# An antibody Fv against excinuclease ABC subunit C

This site mixes two kinds of chemistry: a strand of exposed hydrophobic side chains runs beside polar loops, with acidic and basic groups close together. A binder has to cover the greasy surface without leaving nearby charges buried and unpaired. The target is excinuclease ABC subunit C from the Bacteroidota/Chlorobiota group, possibly a single domain of it.

Target sequence: MNYFTYIIQSESTEKLYIGQTNNIQNRLLQHNSDISLSTKNKGPWKILFVKGFESRTEAILPEKKLKAFKNKQRILRWIELNSP

Starting Fv: VH: QVQLQQSGAELAKPGASVNLSCKASGYTYNVNTLHWVKQRPGQGLEWIGYIIINVGLISYNQQFKDKATLTADKSSSTAYMQLSRLTYEDSSVYYCAREIYIRGSLYHIIAVWGTGTTVTVSS VL: DVLMTQIPLSLPVSLGDQASISCRSSQNITSSGGVSFLEWYLQKPGQSPKLLIYKGSNRASGVPDRFSGSGSGTDFTLKISRVEAEDLGVYYCFQNLSPPYTFGSGTKLEIK

Predicted structure:
């Protein structure tokens, strides 16, 4: 698994951020170091969901679907349905 | 029935290393996070760090980053902690503890604790 | 780092007494959404810690209603309305807002 779809939550604001990456360790470090503009000044961030895929194309699909919800409760529901 | 099984007591000499394990079972949430906590005899609790087993993502307390090395085996749902360059101050009980997600909430709690592994550093 | 200060360090009681334990954080640990990243644990002699309270005031499953948590921001309190023998041990507050996560020094609840 070389590519990941992830959902992180700000511990300070409870806001969600959805992304994909080929390096989850480094990407979370960027979010928590305020390097990423989309999550800057909203840390610290905790991983709420992560799923690996064989290709970037596969990882982008759930990212796009989750972003299209634009609704925190739908995202949380999706996490529950896609966790076990 | 979340369960944590910790490895047995360790006796080691100063300067040596030891490896502790914590096997998690019965929890089916996607994010599988285990914390490690130190308790010296008769003293309080110190957070060492966590590892997310399913991706190997790690966070260390800076005070422990040169003492403890966290790893995991996703297939067996087991977290490991190596303590290196042991001193008498490393003699402690080491707990692993598991995050549980509270459904309908964005809150994770450290709700399930292992029974601890005693490490004794003695010449 | 967020320092957690507990008062008192030792709390001698008689069975049936009320007990109150204070915990102060060096930084605000309540989010803008009103969520307090504060937990209380009890460690009975010879046992591992057990979660009592999360989010500052929510009782964990199986915890009797004589335990209550309150407070926000930097000041938090755990109260036990009527102490029972099974409540004896060391109580820790814990912040999980930002790494490194930190415990208070503990409060030993013991018989007078």
């Amino acid at each position: 698994m070389n590519y990941f779809t992830y959902i992180i939550q700000s511990e300070s604001t409870e806001k969600l951020y959805i992304g994909q990456t080929n390096n989850i360790q480094n990407r979370l470090l960027q979010h928590n170091s305020d390097i990423s503009l989309s999550t800057k000044n909203k840390g610290p961030w905790k991983i709420l969901f992560v799923k690996g895929f064989e290709s970037r194309t596969e990882a982008i699909l759930p990212e796009k679907k989750l972003k299209a919800f634009k609704n925190k409760q739908r995202i949380l529901r999706w996490i529950e349905l896609n966790s076990p | 029935q979340v369960q944590l099984q910790q490895s047995g007591a360790e006796l080691a000499k100063p300067g040596a290393s030891v490896n502790l394990s914590c096997k998690a079972s019965g929890y089916t949430y996607n994010v599988n996070t285990l914390h490690w906590v130190k308790q010296r005899p008769g003293q309080g609790l110190e957070w060492i760090g966590y590892i997310i087993i399913n991706v190997g993502l790690i966070s260390y307390n800076q005070q422990f980053k040169d003492k403890a090395t966290l790893t995991a085996d996703k297939s067996s749902s087991t977290a490991y902690m190596q303590l290196s360059r042991l001193t008498y101050e490393d003699s402690s009980v080491y707990y692993c503890a598991r995050e549980i997600y509270i459904r309908g909430s964005l809150y994770h709690i450290i709700a399930v604790w292992g029974t601890g592994t005693t490490v004794t550093v003695s010449s | 780092d967020v320092l957690m200060t507990q008062i008192p360090l030792s709390l001698p009681v008689s069975l049936g007494d009320q007990a109150s334990i204070s915990c102060r954080s060096s930084q605000n640990i309540t989010s803008s959404g009103g969520v307090s990243f504060l937990e209380w644990y009890l460690q009975k002699p010879g046992q591992s810690p057990k979660l009592l309270i999360y989010k500052g005031s929510n009782r964990a499953s199986g915890v009797p209603d004589r335990f209550s948590g309150s407070g926000s921001g930097t000041d938090f309190t755990l109260k036990i309305s009527r102490v029972e023998a099974e409540d004896l041990g060391v109580y820790y507050c814990f912040q999980n807002l930002s790494p490194p996560y930190t415990f208070g020094s503990g409060t030993k609840l013991e018989i007078k």

All structures and outcomes here are computed, and none has been tested experimentally. Numbering runs sequentially along each chain, without an antibody scheme. Binder residues are marked heavy-chain or light-chain, and unmarked residues are the target's. Each mutant is compared with the working design, the best so far.

## Heavy-chain tyrosine 107 to lysine

The starting Fv has no reliable placement, so this CDR-H3 tyrosine has no assignable partners. With lysine, computed binding goes up, and the mutant becomes the working design. The lysine forms a salt bridge with Glu11, which probably helps orient the loop.

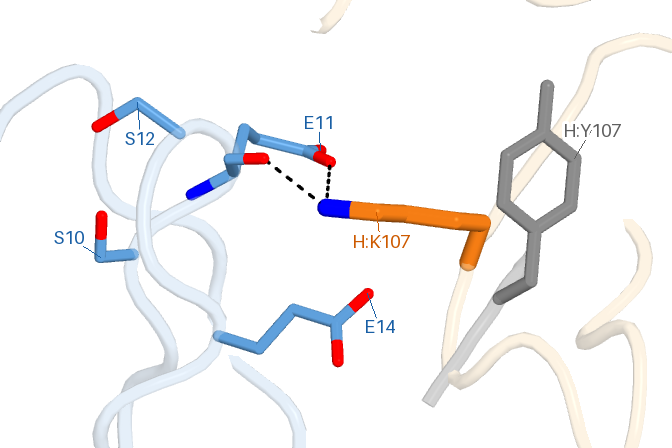
Heavy-chain tyrosine 107 to lysine near Glu11 and Glu14, with the old side chain gray, the new one orange and target residues blue. In every panel, a dashed line is a polar contact in that particular model; the description keeps to bonds found in a majority of the models.

## Heavy-chain lysine 107 to arginine

Arginine replaces the lysine that pairs with Glu11. Computed binding holds about level, so lysine stays. Arginine keeps the salt bridge but lies near Lys46, where repulsion may offset any benefit of its broader charged group.

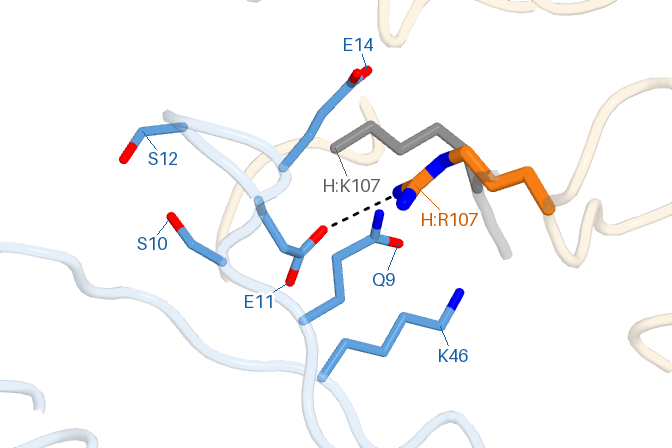
Heavy-chain lysine 107 to arginine, with Glu11, Glu14 and Lys46.

## Heavy-chain histidine 108 to phenylalanine

This CDR-H3 histidine only grazes Ile47 and Leu48. Phenylalanine sends computed binding sharply up and is kept. Its ring lies against Gln9, Glu11, Lys46, Ile47 and Leu48, and being nonpolar probably suits this strand better. Heavy-chain Tyr101 gains contact with Leu76 and a hydrogen bond to Gln9, although heavy-chain Lys107 loses its salt bridge.

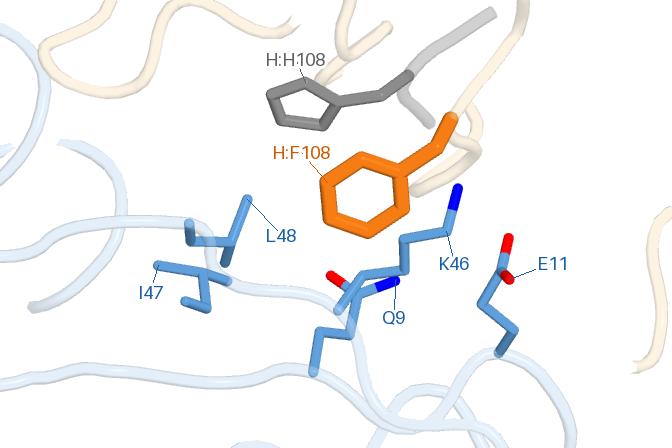
Heavy-chain histidine 108 to phenylalanine, with Lys46, Ile47 and Leu48.

## Heavy-chain asparagine 30 to serine and phenylalanine 108 to methionine

The CDR-H1 asparagine touches Phe49 and hydrogen-bonds to Ser83 and the Val50 backbone, while the phenylalanine covers the strand around Leu48. Computed binding drops steeply, and neither swap is kept. The Fv no longer docks convincingly, perhaps because two supports change at once.

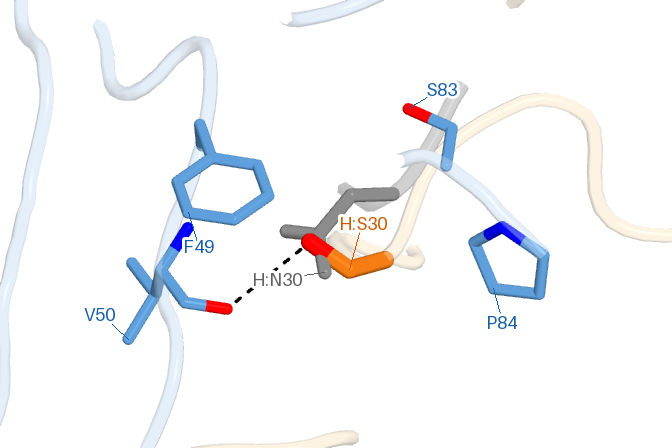
Heavy-chain asparagine 30 to serine, with Phe49, Val50 and Ser83.

## Heavy-chain asparagine 54 to glutamine and tyrosine 101 to phenylalanine

The CDR-H2 asparagine brushes Val50. The CDR-H3 tyrosine hydrogen-bonds to Gln9 and rests on Leu48 and Leu76. Computed binding goes down, and the pair is dropped. Glutamine still only brushes Val50, while phenylalanine retains just Leu48. The missing hydroxyl is a plausible cause, though it is not tested alone.

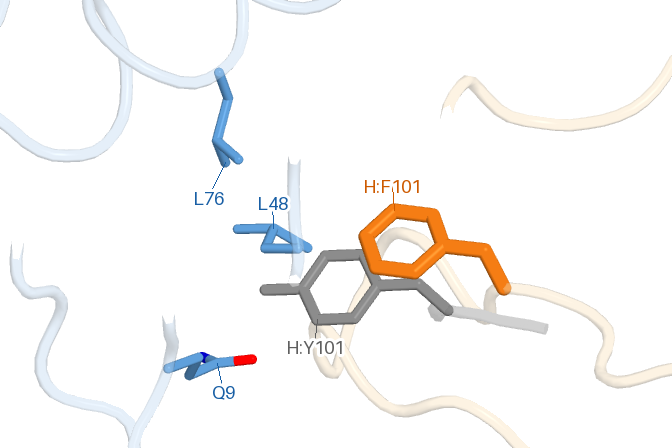
Heavy-chain tyrosine 101 to phenylalanine, with Gln9, Leu48 and Leu76.

## Heavy-chain leucine 106 to glycine

This CDR-H3 leucine leans on Glu14, and its backbone hydrogen-bonds to Gln9. With glycine, computed binding falls a long way, so leucine stays. No dependable pose remains, suggesting that this interface cannot absorb the lost packing and added flexibility.

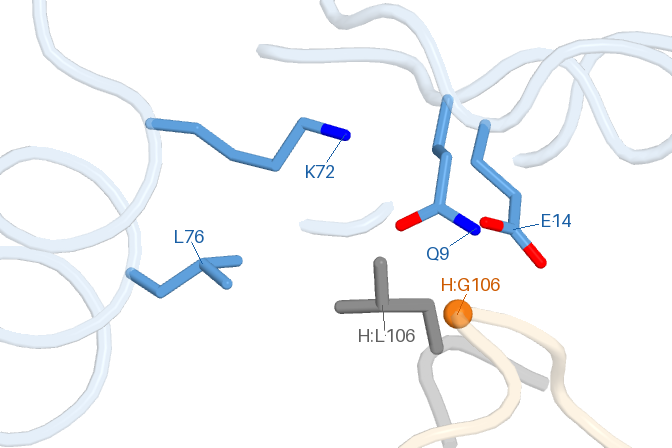
Heavy-chain leucine 106 to glycine, overlaid on the earlier pose near Gln9 and Glu14.

## Heavy-chain valine 31 to tyrosine and tyrosine 101 to isoleucine

The CDR-H1 valine sits on Ile47, Leu48 and Phe49, and the tyrosine spans Gln9, Leu48 and Leu76. Computed binding goes far down, and the mutant is set aside. The new tyrosine keeps the valine's partners and bonds to the Val50 backbone, but isoleucine scarcely reaches Leu48. That loss may outweigh the gain, though either swap could be responsible.

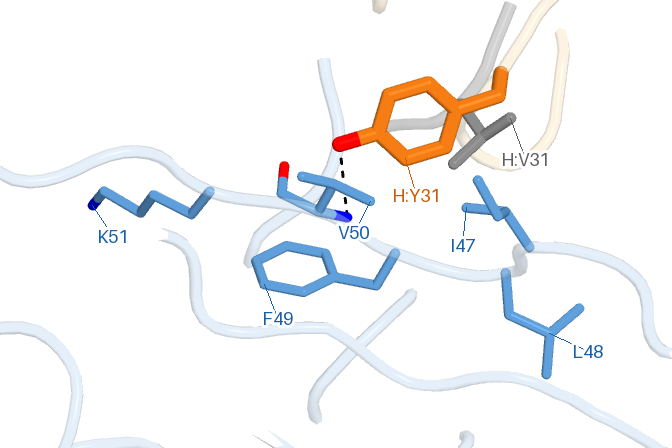
Heavy-chain valine 31 to tyrosine, with Ile47, Leu48, Phe49 and Val50.

## Heavy-chain asparagine 30 to serine and leucine 57 to arginine

The asparagine engages Phe49, Val50 and Ser83, and the CDR-H2 leucine meets a helix at Ile24 and Gln25. A large fall in computed binding leaves the working design unchanged. The mutant cannot be placed reliably. Serine may be too short, or arginine's charge may be unwelcome beside Ile24.

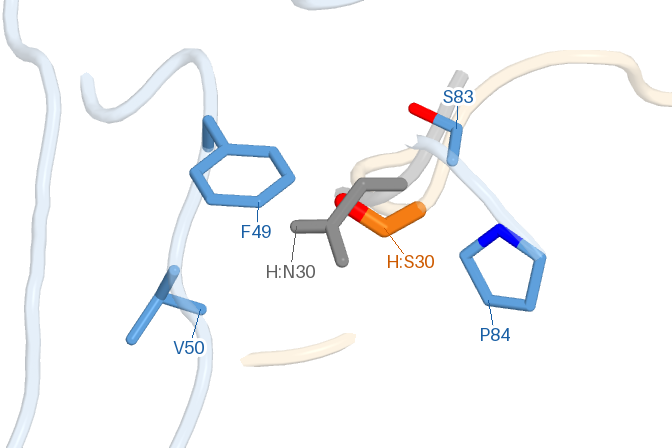
Heavy-chain asparagine 30 to serine, beside Phe49, Val50 and Ser83.

## Heavy-chain leucine 106 to valine

Valine replaces the leucine that contacts Glu14 and bonds to Gln9. Computed binding declines, and leucine is retained. Valine touches Gln9 without the backbone hydrogen bond, and heavy-chain Tyr101 loses its packing against Gln9 and Leu76. Branching close to the backbone may shift the loop.

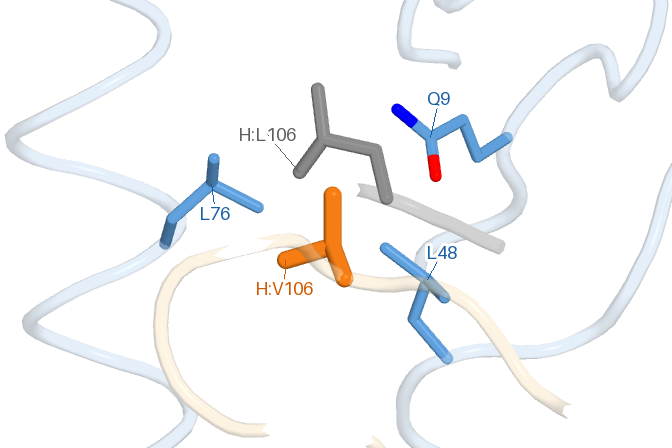
Heavy-chain leucine 106 to valine near Gln9, Leu48 and Leu76, with the old binder overlaid on the new pose.

## Heavy-chain leucine 57 to arginine and leucine 106 to valine, light-chain lysine 55 to arginine

The leucines contact Ile24, Gln25, Gln9 and Glu14 between them, and the CDR-L2 lysine pairs with Glu11. Computed binding goes down sharply, and nothing carries forward. Without a trustworthy pose, contacts cannot explain the result. The fall exceeds that of valine alone, implicating one or both arginines.

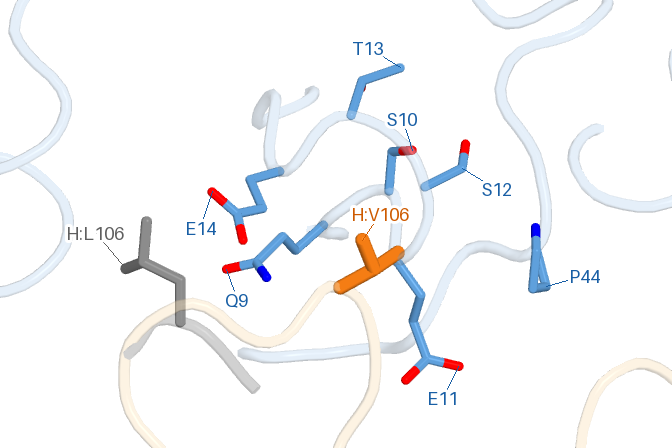
Heavy-chain leucine 106 to valine, overlaid on the earlier pose near Gln9, Glu11 and Glu14.

## Heavy-chain serine 105 to phenylalanine and phenylalanine 108 to leucine

In CDR-H3, the serine skims Glu14, and the phenylalanine covers Gln9, Glu11 and Lys46 through Leu48. Computed binding plunges, so both swaps are discarded. The new ring finds no steady partner. Leucine holds Lys46 and Leu48, but heavy-chain Tyr101 loses Gln9 and Leu48, suggesting that the loop sits differently.

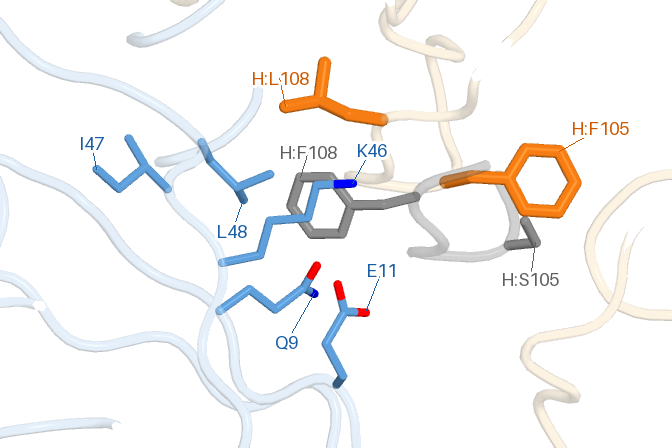
Heavy-chain serine 105 to phenylalanine and phenylalanine 108 to leucine, with Gln9, Lys46 and Leu48.

## Heavy-chain threonine 33 to tyrosine and leucine 106 to glycine

The CDR-H1 threonine has no lasting target contact, while the leucine meets Gln9 and Glu14. Computed binding rises, and both swaps enter the working design. Tyrosine lies along Lys46 and hydrogen-bonds to the Ile47 backbone, while glycine only grazes the leucine's partners. Since glycine alone does badly, the tyrosine accounts for the recovery, probably by adding an anchor on the strand.

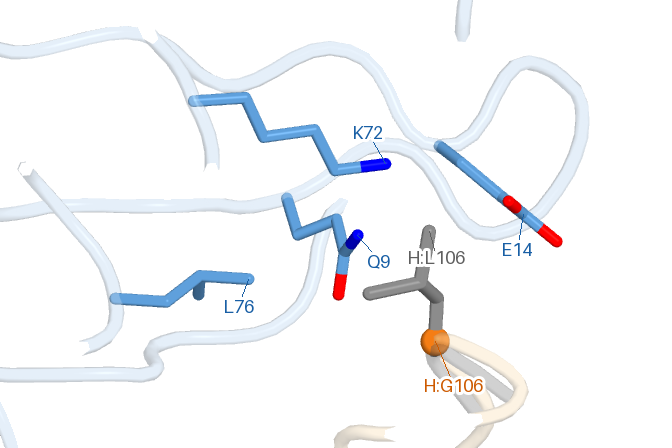
Heavy-chain leucine 106 to glycine, with Gln9, Glu14 and Leu76.

## Heavy-chain asparagine 30 to glycine and isoleucine 102 to asparagine, light-chain glycine 33 to tyrosine

Of the old residues, only the asparagine steadily touches the target, at Phe49, Val50 and Ser83. Computed binding goes up, and all three swaps are kept.

Light-chain Tyr33, in CDR-L1, reaches Ser12, Thr13 and Lys42. Heavy-chain Gly30 keeps the backbone bond to Ser83, while its heavy-chain neighbours Tyr29 and Val31 gain hydrogen bonds to the target backbone at Leu76 and Leu48, respectively. Heavy-chain Asn102 has no steady partner. Either the new ring or a resettled CDR-H1 could explain the gain.

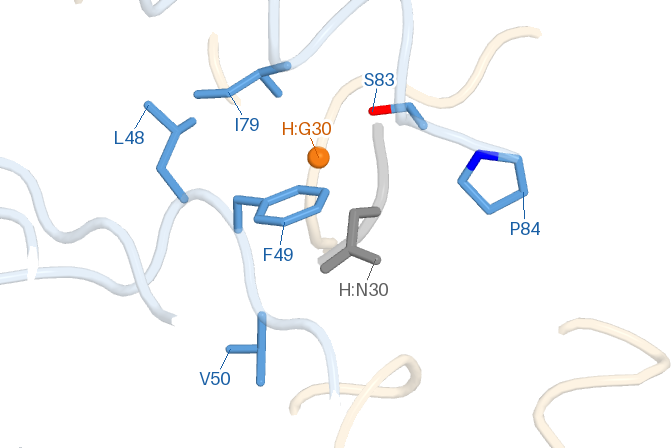
Heavy-chain asparagine 30 to glycine, with Leu48, Phe49, Val50 and Ser83.

## Heavy-chain phenylalanine 108 to methionine, light-chain tyrosine 33 to asparagine and phenylalanine 37 to serine

The heavy-chain ring now rests on Lys46 and Leu48, and the light-chain rings cover Glu11 through Thr13, Lys42 and Pro44. Computed binding falls, so all three rings stay. Methionine keeps the same partners, but asparagine only bonds to the Thr13 backbone and serine hardly meets Glu11. Reduced coverage of the target's loops is a likely contributor.

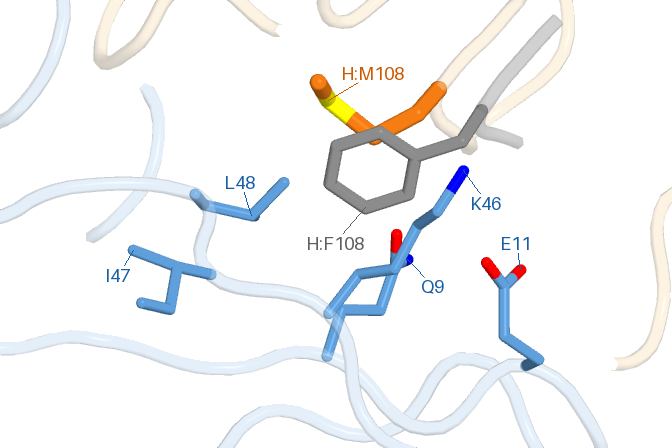
Heavy-chain phenylalanine 108 to methionine, with Lys46 and Leu48.

## Heavy-chain tyrosine 29 to lysine and leucine 34 to methionine

In CDR-H1, the tyrosine lies against Leu48, Leu76, Ile79 and Glu80, while the leucine has no steady target contact. Computed binding is essentially unchanged, and the working design stands. Lysine bonds to the Glu80 backbone and touches Ser83, perhaps offsetting the lost ring. Methionine also finds no lasting partner.

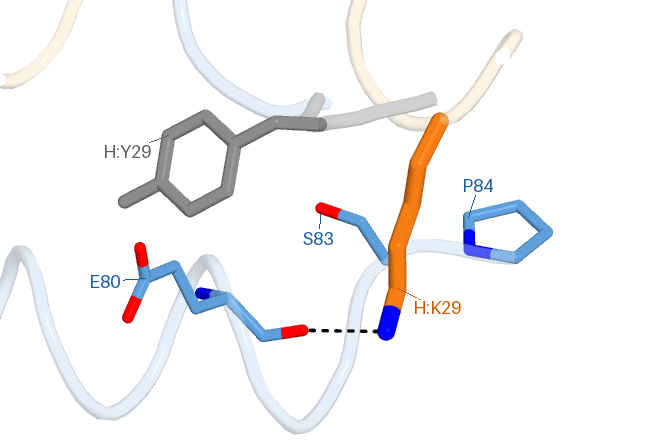
Heavy-chain tyrosine 29 to lysine near Glu80 and Ser83, with the old binder overlaid on the new pose.

## Heavy-chain glycine 30 to isoleucine and phenylalanine 108 to asparagine, light-chain tyrosine 33 to histidine

The glycine bonds to Ser83, the phenylalanine covers Lys46 and Leu48, and the tyrosine meets Ser12, Thr13 and Lys42. This combination takes computed binding down and is not kept. Isoleucine reaches Leu48, but asparagine only skims Glu11 and Lys46, and histidine retains just Thr13. Light-chain Lys55 also loses its salt bridge. Thinner packing probably matters, though no swap is isolated.

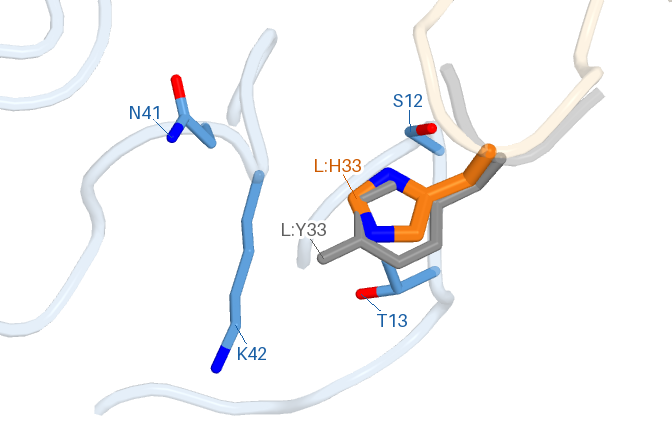
Light-chain tyrosine 33 to histidine, with Ser12, Thr13 and Lys42.

## Heavy-chain tyrosine 29 to lysine

Here the only change is to the tyrosine that spans Leu48 and the helix around Leu76. Computed binding stays about the same, and tyrosine remains. Lysine again finds Glu80 and Ser83, and heavy-chain Arg103 gains a hydrogen bond to Gln73. These gains may balance the contacts lost across CDR-H1.

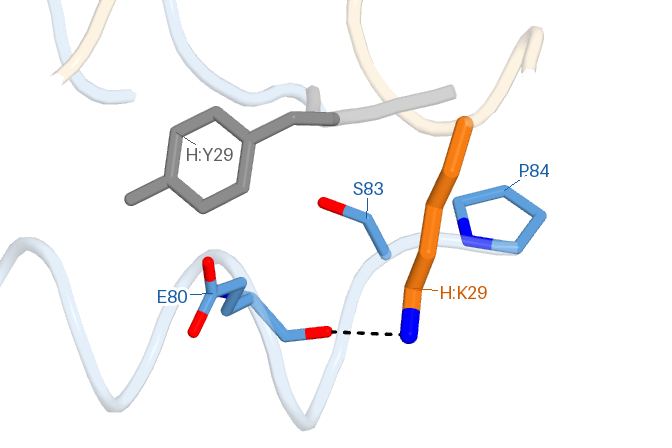
Heavy-chain tyrosine 29 to lysine beside Glu80, Ser83 and Pro84, with the old binder overlaid on the new pose.

## The resulting design and what the target wants

The best design carries heavy-chain Gly30, Tyr33, Asn102, Gly106, Lys107 and Phe108, plus light-chain Tyr33. Its computed binding is far above the start's, and its interface is confidently predicted.

Final Fv: VH: QVQLQQSGAELAKPGASVNLSCKASGYTYGVNYLHWVKQRPGQGLEWIGYIIINVGLISYNQQFKDKATLTADKSSSTAYMQLSRLTYEDSSVYYCAREIYNRGSGKFIIAVWGTGTTVTVSS VL: DVLMTQIPLSLPVSLGDQASISCRSSQNITSSYGVSFLEWYLQKPGQSPKLLIYKGSNRASGVPDRFSGSGSGTDFTLKISRVEAEDLGVYYCFQNLSPPYTFGSGTKLEIK

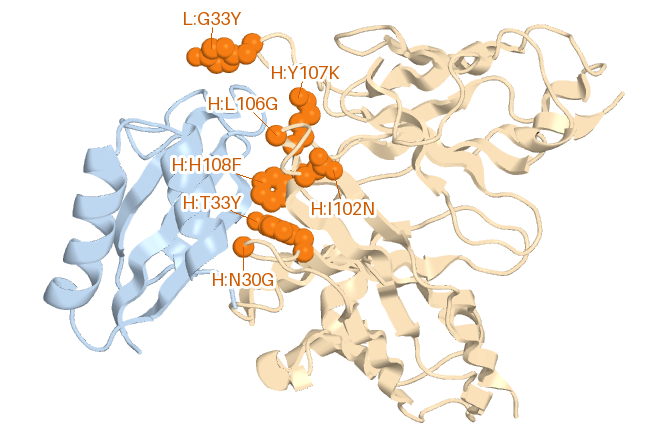
The whole final complex, with the target pale blue, the binder pale orange and side chains that differ from the start as orange spheres.

The predictions favor aromatic cover over the strand from Lys46 to Phe49, supported by hydrogen bonds to its backbone. The evidence is clearest for heavy-chain Phe108 and heavy-chain Tyr33. Alongside them, heavy-chain Val31 fits the strand, heavy-chain Tyr101 offers a ring to Leu48 and a hydrogen bond to Gln9, and heavy-chain Leu57 covers Ile24.

Around the rim, they favor opposite charges: light-chain Lys55 with Glu11, heavy-chain Lys107 now with Glu14, heavy-chain Glu99 with Lys46, and heavy-chain Arg103 with Glu80. Rings at light-chain positions 33 and 37 appear to suit the polar loops, while heavy-chain position 29 accepts tyrosine or lysine.

They disfavor shrinking heavy-chain Leu106 unless heavy-chain Tyr33 is present. Mutants that replace heavy-chain Tyr101 or heavy-chain Phe108, or put arginine at heavy-chain position 57, all lose computed binding, although each also carries other swaps.